Side-chain substitutions in a nanobody designed against a DUF6916 protein

The site on this DUF6916 domain-containing protein from Pseudonocardiales posed a mixed chemical problem. A binder had to cover nonpolar strand residues, including Ile65, Ala77 and Phe79, while accommodating nearby arginines and backbone groups that are costly to bury without hydrogen-bond partners.

Target sequence: MSPLPERSDYKYSVGKAFTATRGKDTYQLRLVRISDVTGAIAKQRELSFMLIFDVGGASPMPDGIYTVRRFGVRTHALFMSGIGSPRSMQALMNRSV

Starting nanobody: QVQLQESGGGLVQAGGSLRLSCAASGTTSSIAAMGWYRQAPGKERELVAGITSGGIIHYADSVKSRFTISRDNAKNTVYLQMNSLKPEDTAVYYCAAVDLGDDPTTYWGQGTQVTVSS

The predicted pose of the binder on its target:
Amino acid sequence: MSPLPERSDYKYSVGKAFTATRGKDTYQLRLVRISDVTGAIAKQRELSFMLIFDVGGASPMPDGIYTVRRFGVRTHALFMSGIGSPRSMQALMNRSV
Amino acid sequence: QVQLQESGGGLVQAGGSLRLSCAASGTTSSIAAMGWYRQAPGKERELVAGITSGGIIHYADSVKSRFTISRDNAKNTVYLQMNSLKPEDTAVYYCAAVDLGDDPTTYWGQGTQVTVSS
């Protein structure tokens, strides 16, 4: 089993809902797109990518380490940080680079 | 269950250095990420730095180049080397671990005080 995030874990879930949790805090997310990481070569793209999420609800989602879940998708701990808007969050996976 | 023990906090002059440690014990085989948050009086807890089991590292912009996170997998311990400390780094520093076992959970330490005097 691979506990580590890969692009293939998410590529069929673009447009779909996820839940991010951290302790008692829960946020509803929608995966908007999967983006390439600047400078990654083609064979690195499975392990080096960026997930872009929209955040539902009224409360801003603080930067943090979250458990990100969707039924049928492997659960991962992801670093999530804002991208210019309180409603947009990114999770960057950039292994070995 | 996972227990986290922070150590290494204290009082230091501006420009100085401290090294925080966070040792995880208990059922640690499914810990997927560990990191440091901090909380200053009157402010919300904020992420400082984190490291995943796969080696992905993240730093808050305010601490980049000054702080270094590292992990000793054999000891289930993460370290935060804090250099060039400033009075605004004064806070209680909390270790967190994200466990992805059967019941995914975030565990928190009790915190260690870091005070940076001018």

Residues were numbered sequentially along each chain, not by an antibody scheme. All structures and binding outcomes were computed, and none was tested experimentally. Each design was compared with the template, the best sequence up to that point, beginning with the starting nanobody.

Design 1. All told, the Gly50→Ser variant was predicted to bind much more weakly. Gly50, in CDR2, had grazed target Phe79, and with serine no reliable complex emerged. There may have been no room for a side chain.

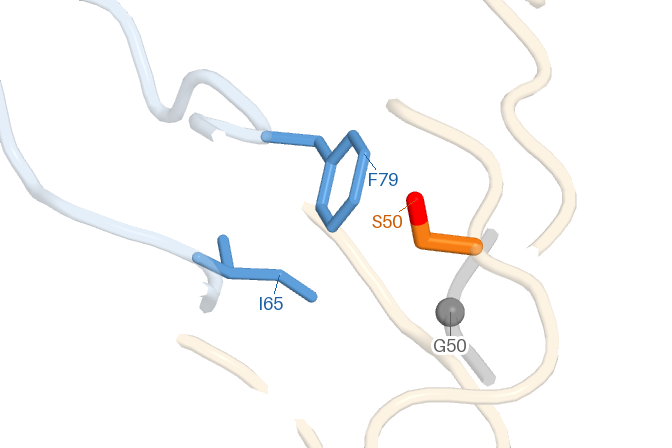
Gly50→Ser near target Ile65 and Phe79, with the old side chain gray, the new one orange and target residues blue. In every panel, a dashed line is a polar contact in that particular model; some don't hold up in repeat predictions, and the text doesn't count them.

Design 2. Ala33→Gly/Pro104→Tyr, compared with the template, was predicted to reduce affinity sharply. Ala33 in CDR1 had lightly touched target Ile65 and Ala77, while Pro104 in CDR3 had rested against target Arg69. The variant's placement was uncertain. Both substitutions could have loosened their loops, but their effects were not separable.

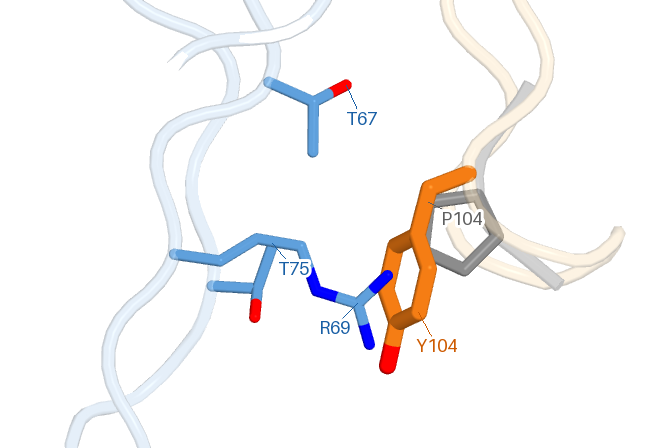
Pro104→Tyr, overlaid on the template's pose, with target Thr67, Arg69 and Thr75.

Design 3. Gly54→Tyr in CDR2 raised predicted affinity greatly. Glycine had only skimmed target Leu4 and Arg95. Tyrosine packed against target Leu4 and Pro5 and hydrogen-bonded to the backbone of target Ala77, while its own backbone bonded to target Arg95. Binder Ile56 also reached target Asn94, and binder Thr106 bonded to the target Gly23 backbone. A ring with a polar tip apparently suited this spot, and the design became the template.

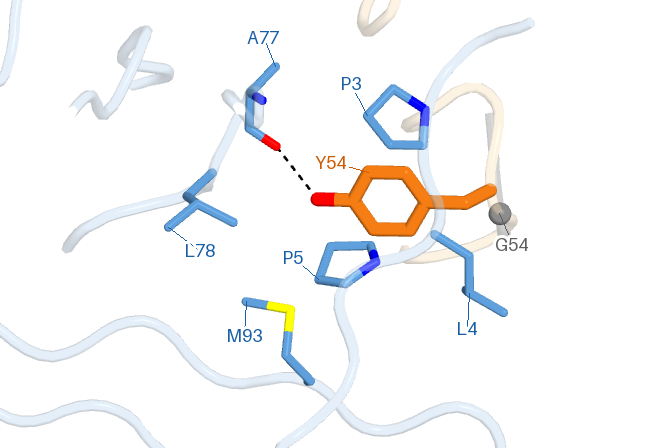
Gly54→Tyr with target Pro3, Leu4, Pro5 and Ala77.

Design 4. The modelled effect of Ser53→Gly/Ile56→Gly, both in CDR2, was to weaken binding greatly. Position 53 remained marginal to the interface. Ile56 had covered target Phe79, Met93, Asn94 and Arg95, whereas glycine merely brushed the first of these, and binder Thr106 lost its hydrogen bond. Reduced packing was a plausible cause, although neither substitution was tested alone.

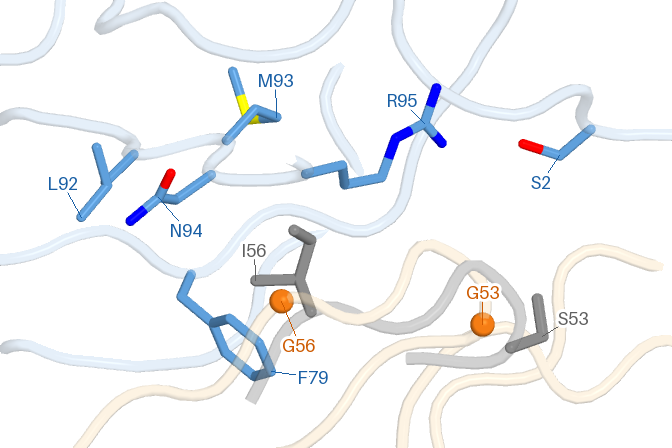
Ser53→Gly/Ile56→Gly with target Ser2, Phe79, Met93, Asn94 and Arg95.

Design 5. With Ile31→Trp/Ile56→His, the nanobody was expected to bind less readily. The backbone of Ile31 in CDR1 had hydrogen-bonded to target Ser2, but tryptophan made no lasting contact. His56 retained only target Phe79. Losses elsewhere, including the bond from framework Tyr37 to target Arg22, suggested that the pair had unsettled the wider interface.

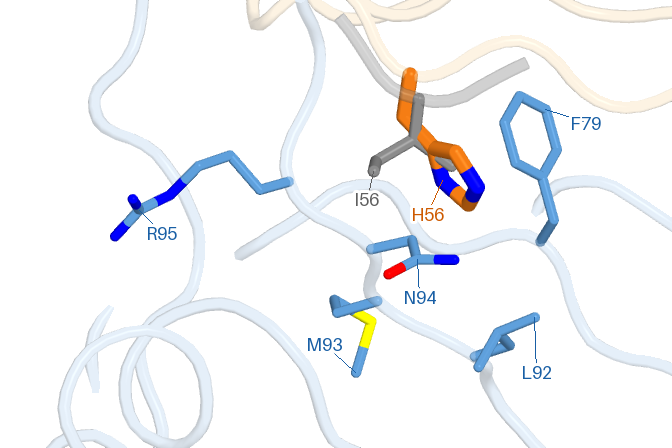
Ile56→His with target Phe79, Met93, Asn94 and Arg95.

Design 6. For Tyr54→Leu, the prediction was much worse binding. No dependable pose replaced the one in which tyrosine had lain against target Leu4 and Pro5. Leucine lacks both the flat ring and the hydroxyl, so nonpolar bulk alone seemed insufficient.

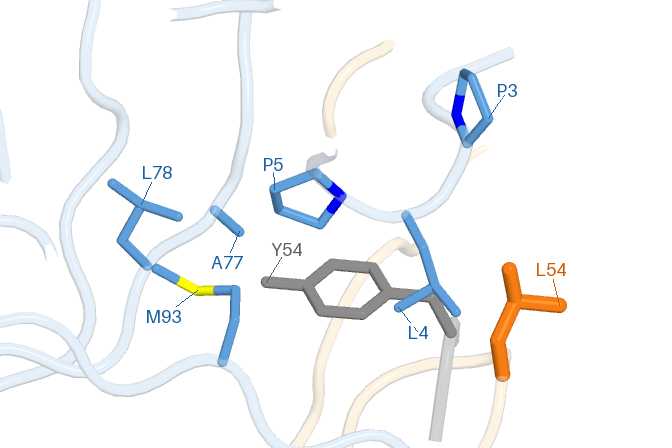
Tyr54→Leu with target Leu4, Pro5 and Ala77.

Design 7. Overall, the Ala33→Gln variant was predicted to bind far more weakly. Alanine had sat at the edge of target Ile65 and Ala77, and the glutamine variant could not be placed confidently. A long polar side chain probably fitted poorly against this nonpolar surface.

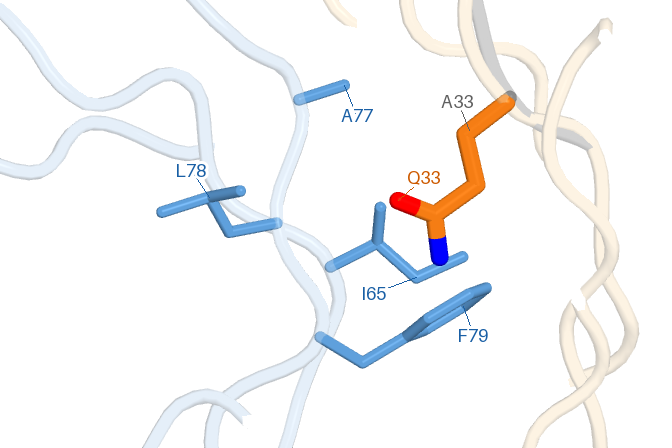
Ala33→Gln, overlaid on the template's pose, with target Ile65, Ala77 and Phe79.

Design 8. Leu100→Phe in CDR3 was predicted to reduce affinity markedly relative to the template. Phenylalanine kept leucine's contacts with target Thr67, Thr75 and His76 and added target Ser2 and Ala77. However, binder Tyr37 lost its bond to target Arg22, and binder Val98 lost target Ala77. The larger ring may have gained its contacts by displacing others.

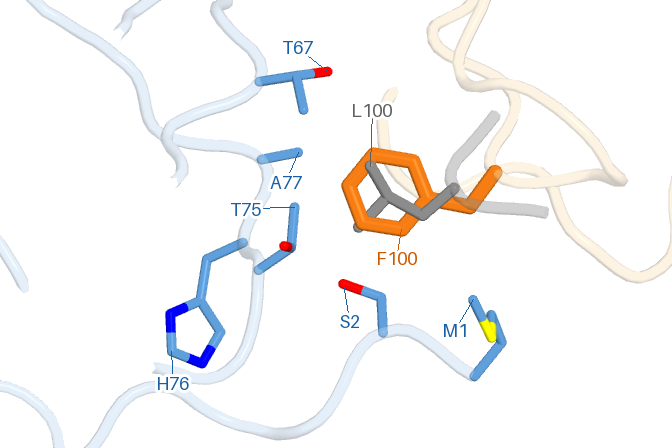
Leu100→Phe with target Ser2, Thr67, Thr75, His76 and Ala77.

Design 9. Ile56→Met/Val98→Tyr lowered computed affinity steeply. Ile56 had packed around target Phe79 and Met93, and Val98 in CDR3 against target Ile65 and Ala77. The variant had no credible pose. Tyrosine may have crowded the strands, though a contribution from methionine could not be excluded.

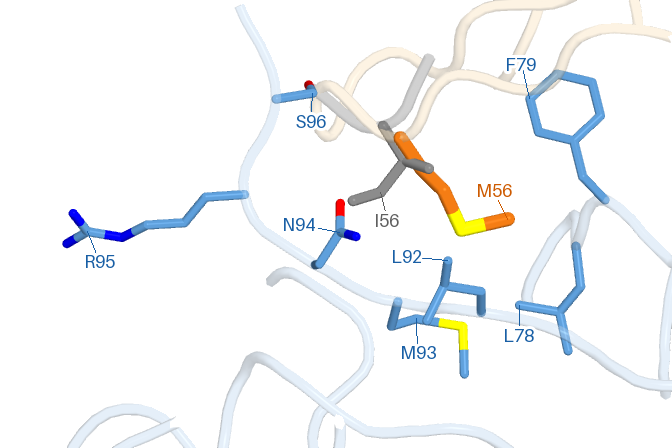
Ile56→Met with target Phe79, Met93, Asn94 and Arg95.

Design 10. The predicted effect of Thr52→Ser in CDR2 was to strengthen binding. Both residues packed against target Phe79, but now binder Ala33 did too, and binder Tyr37 gained packing against target Ile65. Removing a methyl group perhaps let the surfaces settle closer. This design became the template.

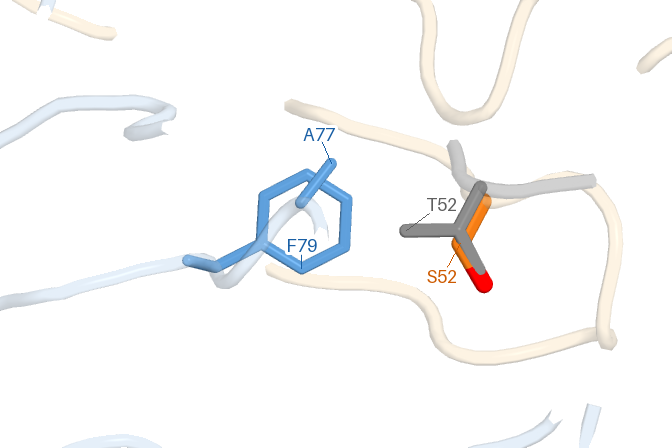
Thr52→Ser with target Ala77 and Phe79.

Design 11. Carrying the reversion Tyr54→Gly, the nanobody was expected to bind far less readily. Packing against target Leu4 and Pro5 shrank to a slight touch on the leucine, and the bond to the target Ala77 backbone disappeared. Binder Leu47 and Ile56 also lost contacts, consistent with tyrosine anchoring the broader interface.

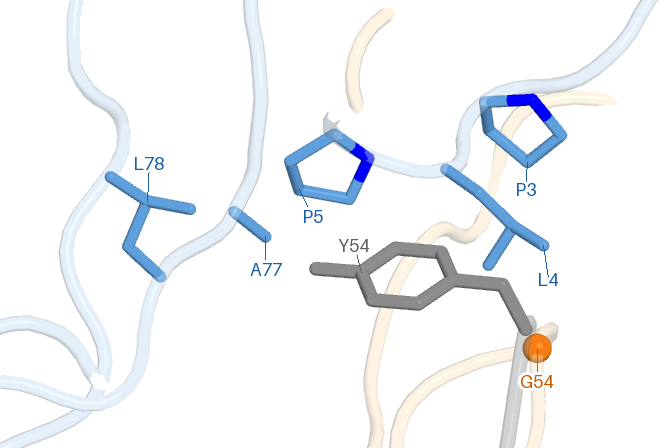
Tyr54→Gly with target Leu4, Pro5 and Ala77.

Design 12. For Ala33→Val/Ser52→Arg, the forecast was much poorer binding. Both original residues had lain against target Phe79, and enlarging them together left no trustworthy complex. Crowding of that ring was likely, but could not be assigned to either substitution.

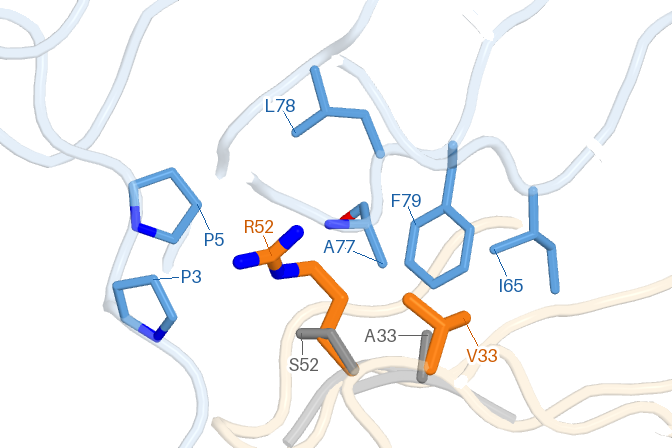
Ala33→Val/Ser52→Arg, overlaid on the template's pose, with target Ile65, Ala77 and Phe79.

Design 13. On the whole, the Gly50→Leu variant was predicted to bind much more weakly. Glycine's faint contact with target Phe79 gave way to an unresolved binding mode. Since polar serine had fared similarly, the constraint appeared to be space or backbone geometry rather than polarity.

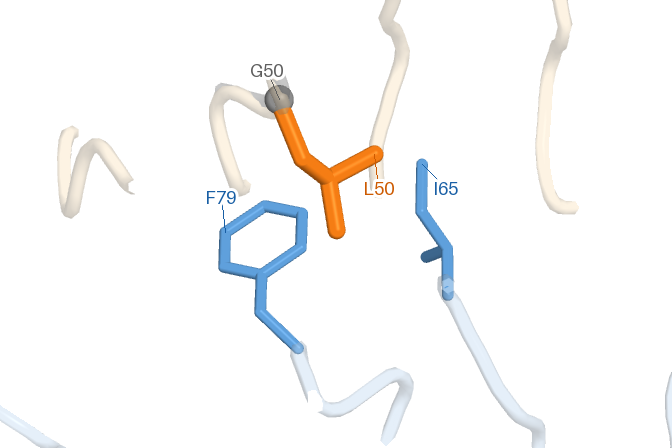
Gly50→Leu, overlaid on the template's pose, with target Ile65 and Phe79.

Design 14. Ile56→Leu/Thr106→Asp was predicted to enhance affinity over the template. Leu56 kept target Met93 and exchanged target Phe79 for Asn94. In CDR3, Thr106 had been only loosely touching target Arg22 and Gly23, whereas aspartate packed against both and hydrogen-bonded to the glycine's backbone. Its negative charge may also have complemented the arginine. Both substitutions entered the template.

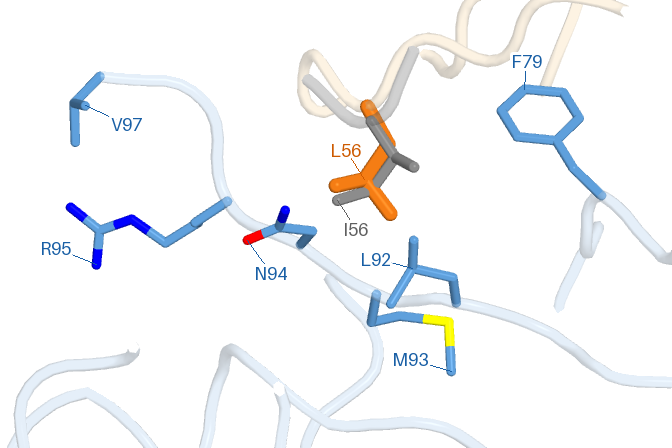
Ile56→Leu with target Phe79, Met93 and Asn94.

Design 15. Val98→Met lowered predicted affinity severely. Methionine kept target Ile65 but traded target Ala77 for Tyr66. Binder Tyr37 lost its bond to target Arg22 and its packing against target Ile65, while binder Leu56 shifted from target Asn94 to Phe79. The longer side chain seemed to push the partners out of register.

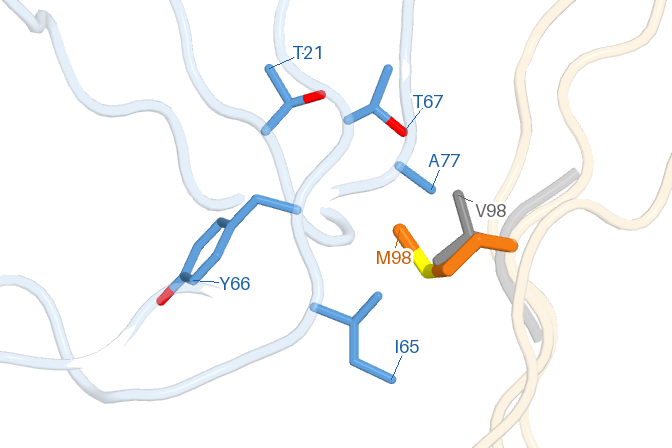
Val98→Met with target Ile65, Tyr66 and Ala77.

Design 16. The reversion Leu56→Ile left modelled binding about as it was. Isoleucine contacted target Phe79, Asn94 and Arg95, where leucine had contacted target Met93 and Asn94. Either isomer evidently served, which pointed to Asp106 as the main source of the gain in design 14. The template kept leucine.

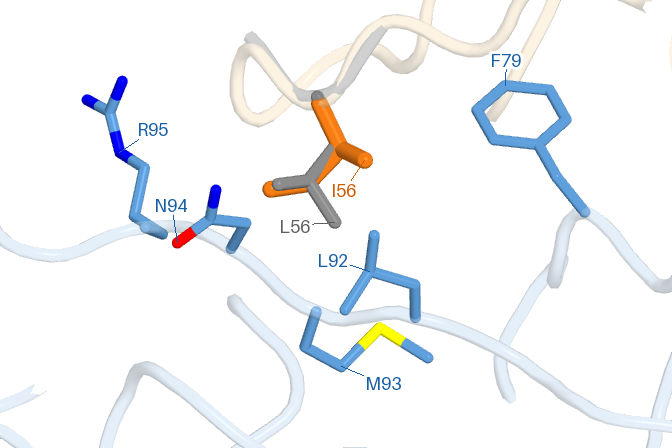
Leu56→Ile with target Phe79, Met93, Asn94 and Arg95.

Design 17. With Val98→Leu, the nanobody was expected to bind less readily. Leucine retained target Ile65 and Ala77 and added target Tyr66 and Thr67, the latter also now touched by binder Pro104. These contacts did not explain the decline, although it agreed with the poor showing of other larger residues here. The template was unchanged.

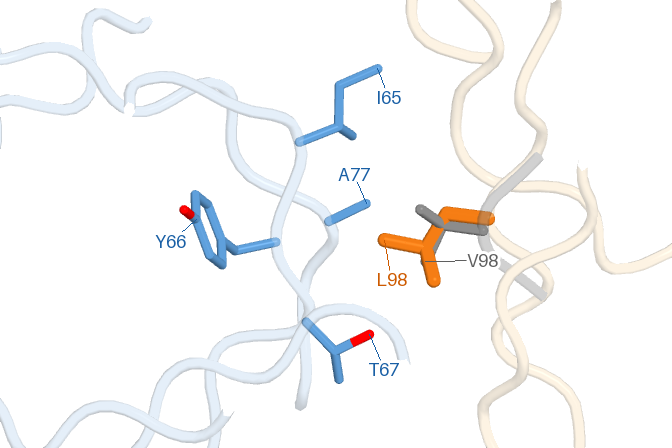
Val98→Leu with target Ile65, Tyr66, Thr67 and Ala77.

The best sequence overall was design 14, carrying Thr52→Ser/Gly54→Tyr/Ile56→Leu/Thr106→Asp. Its interface was modelled with confidence, and it was predicted to bind far better than the starting nanobody.

Final nanobody: QVQLQESGGGLVQAGGSLRLSCAASGTTSSIAAMGWYRQAPGKERELVAGISSYGLIHYADSVKSRFTISRDNAKNTVYLQMNSLKPEDTAVYYCAAVDLGDDPTDYWGQGTQVTVSS

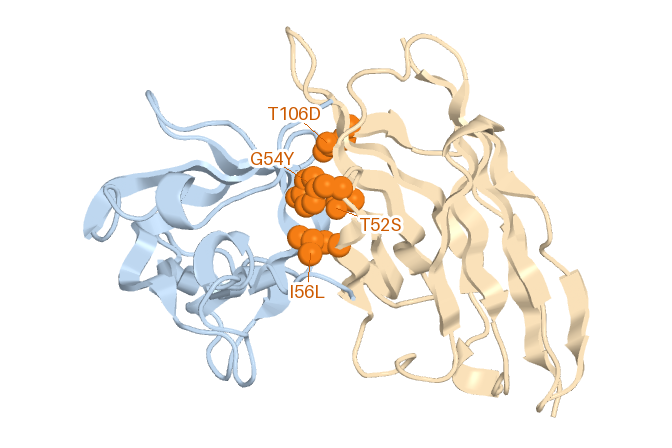
The final complex, with the target pale blue, the binder pale orange and side chains that differ from the start as orange spheres.

The predictions favored a binder that fitted closely over the target's strands and placed hydrogen-bonding side chains against its backbone. The clearest preference was for tyrosine at binder position 54, against target Leu4, Pro5 and Ala77. Around target Phe79, small residues were preferred: binder Ala33, Gly50 and Ser52. Leucine or isoleucine suited binder position 56 near target Asn94, and aspartate suited position 106 beside target Arg22 and Gly23.

Compact aliphatic side chains, binder Val98 and Leu100, were favored over the surface formed by target Ile65, Thr67, His76 and Ala77. Binder Tyr37, Leu47 and His58 also carried contacts but were never varied, and binder Pro104, against target Arg69, was changed only in a pair. The predictions argued against any side chain at binder position 50, added bulk at 33, 98 or 100, and loss of the tyrosine at 54. Extra local contacts did not appear to compensate for disturbing the fit elsewhere, notably the hydrogen bond between binder Tyr37 and target Arg22.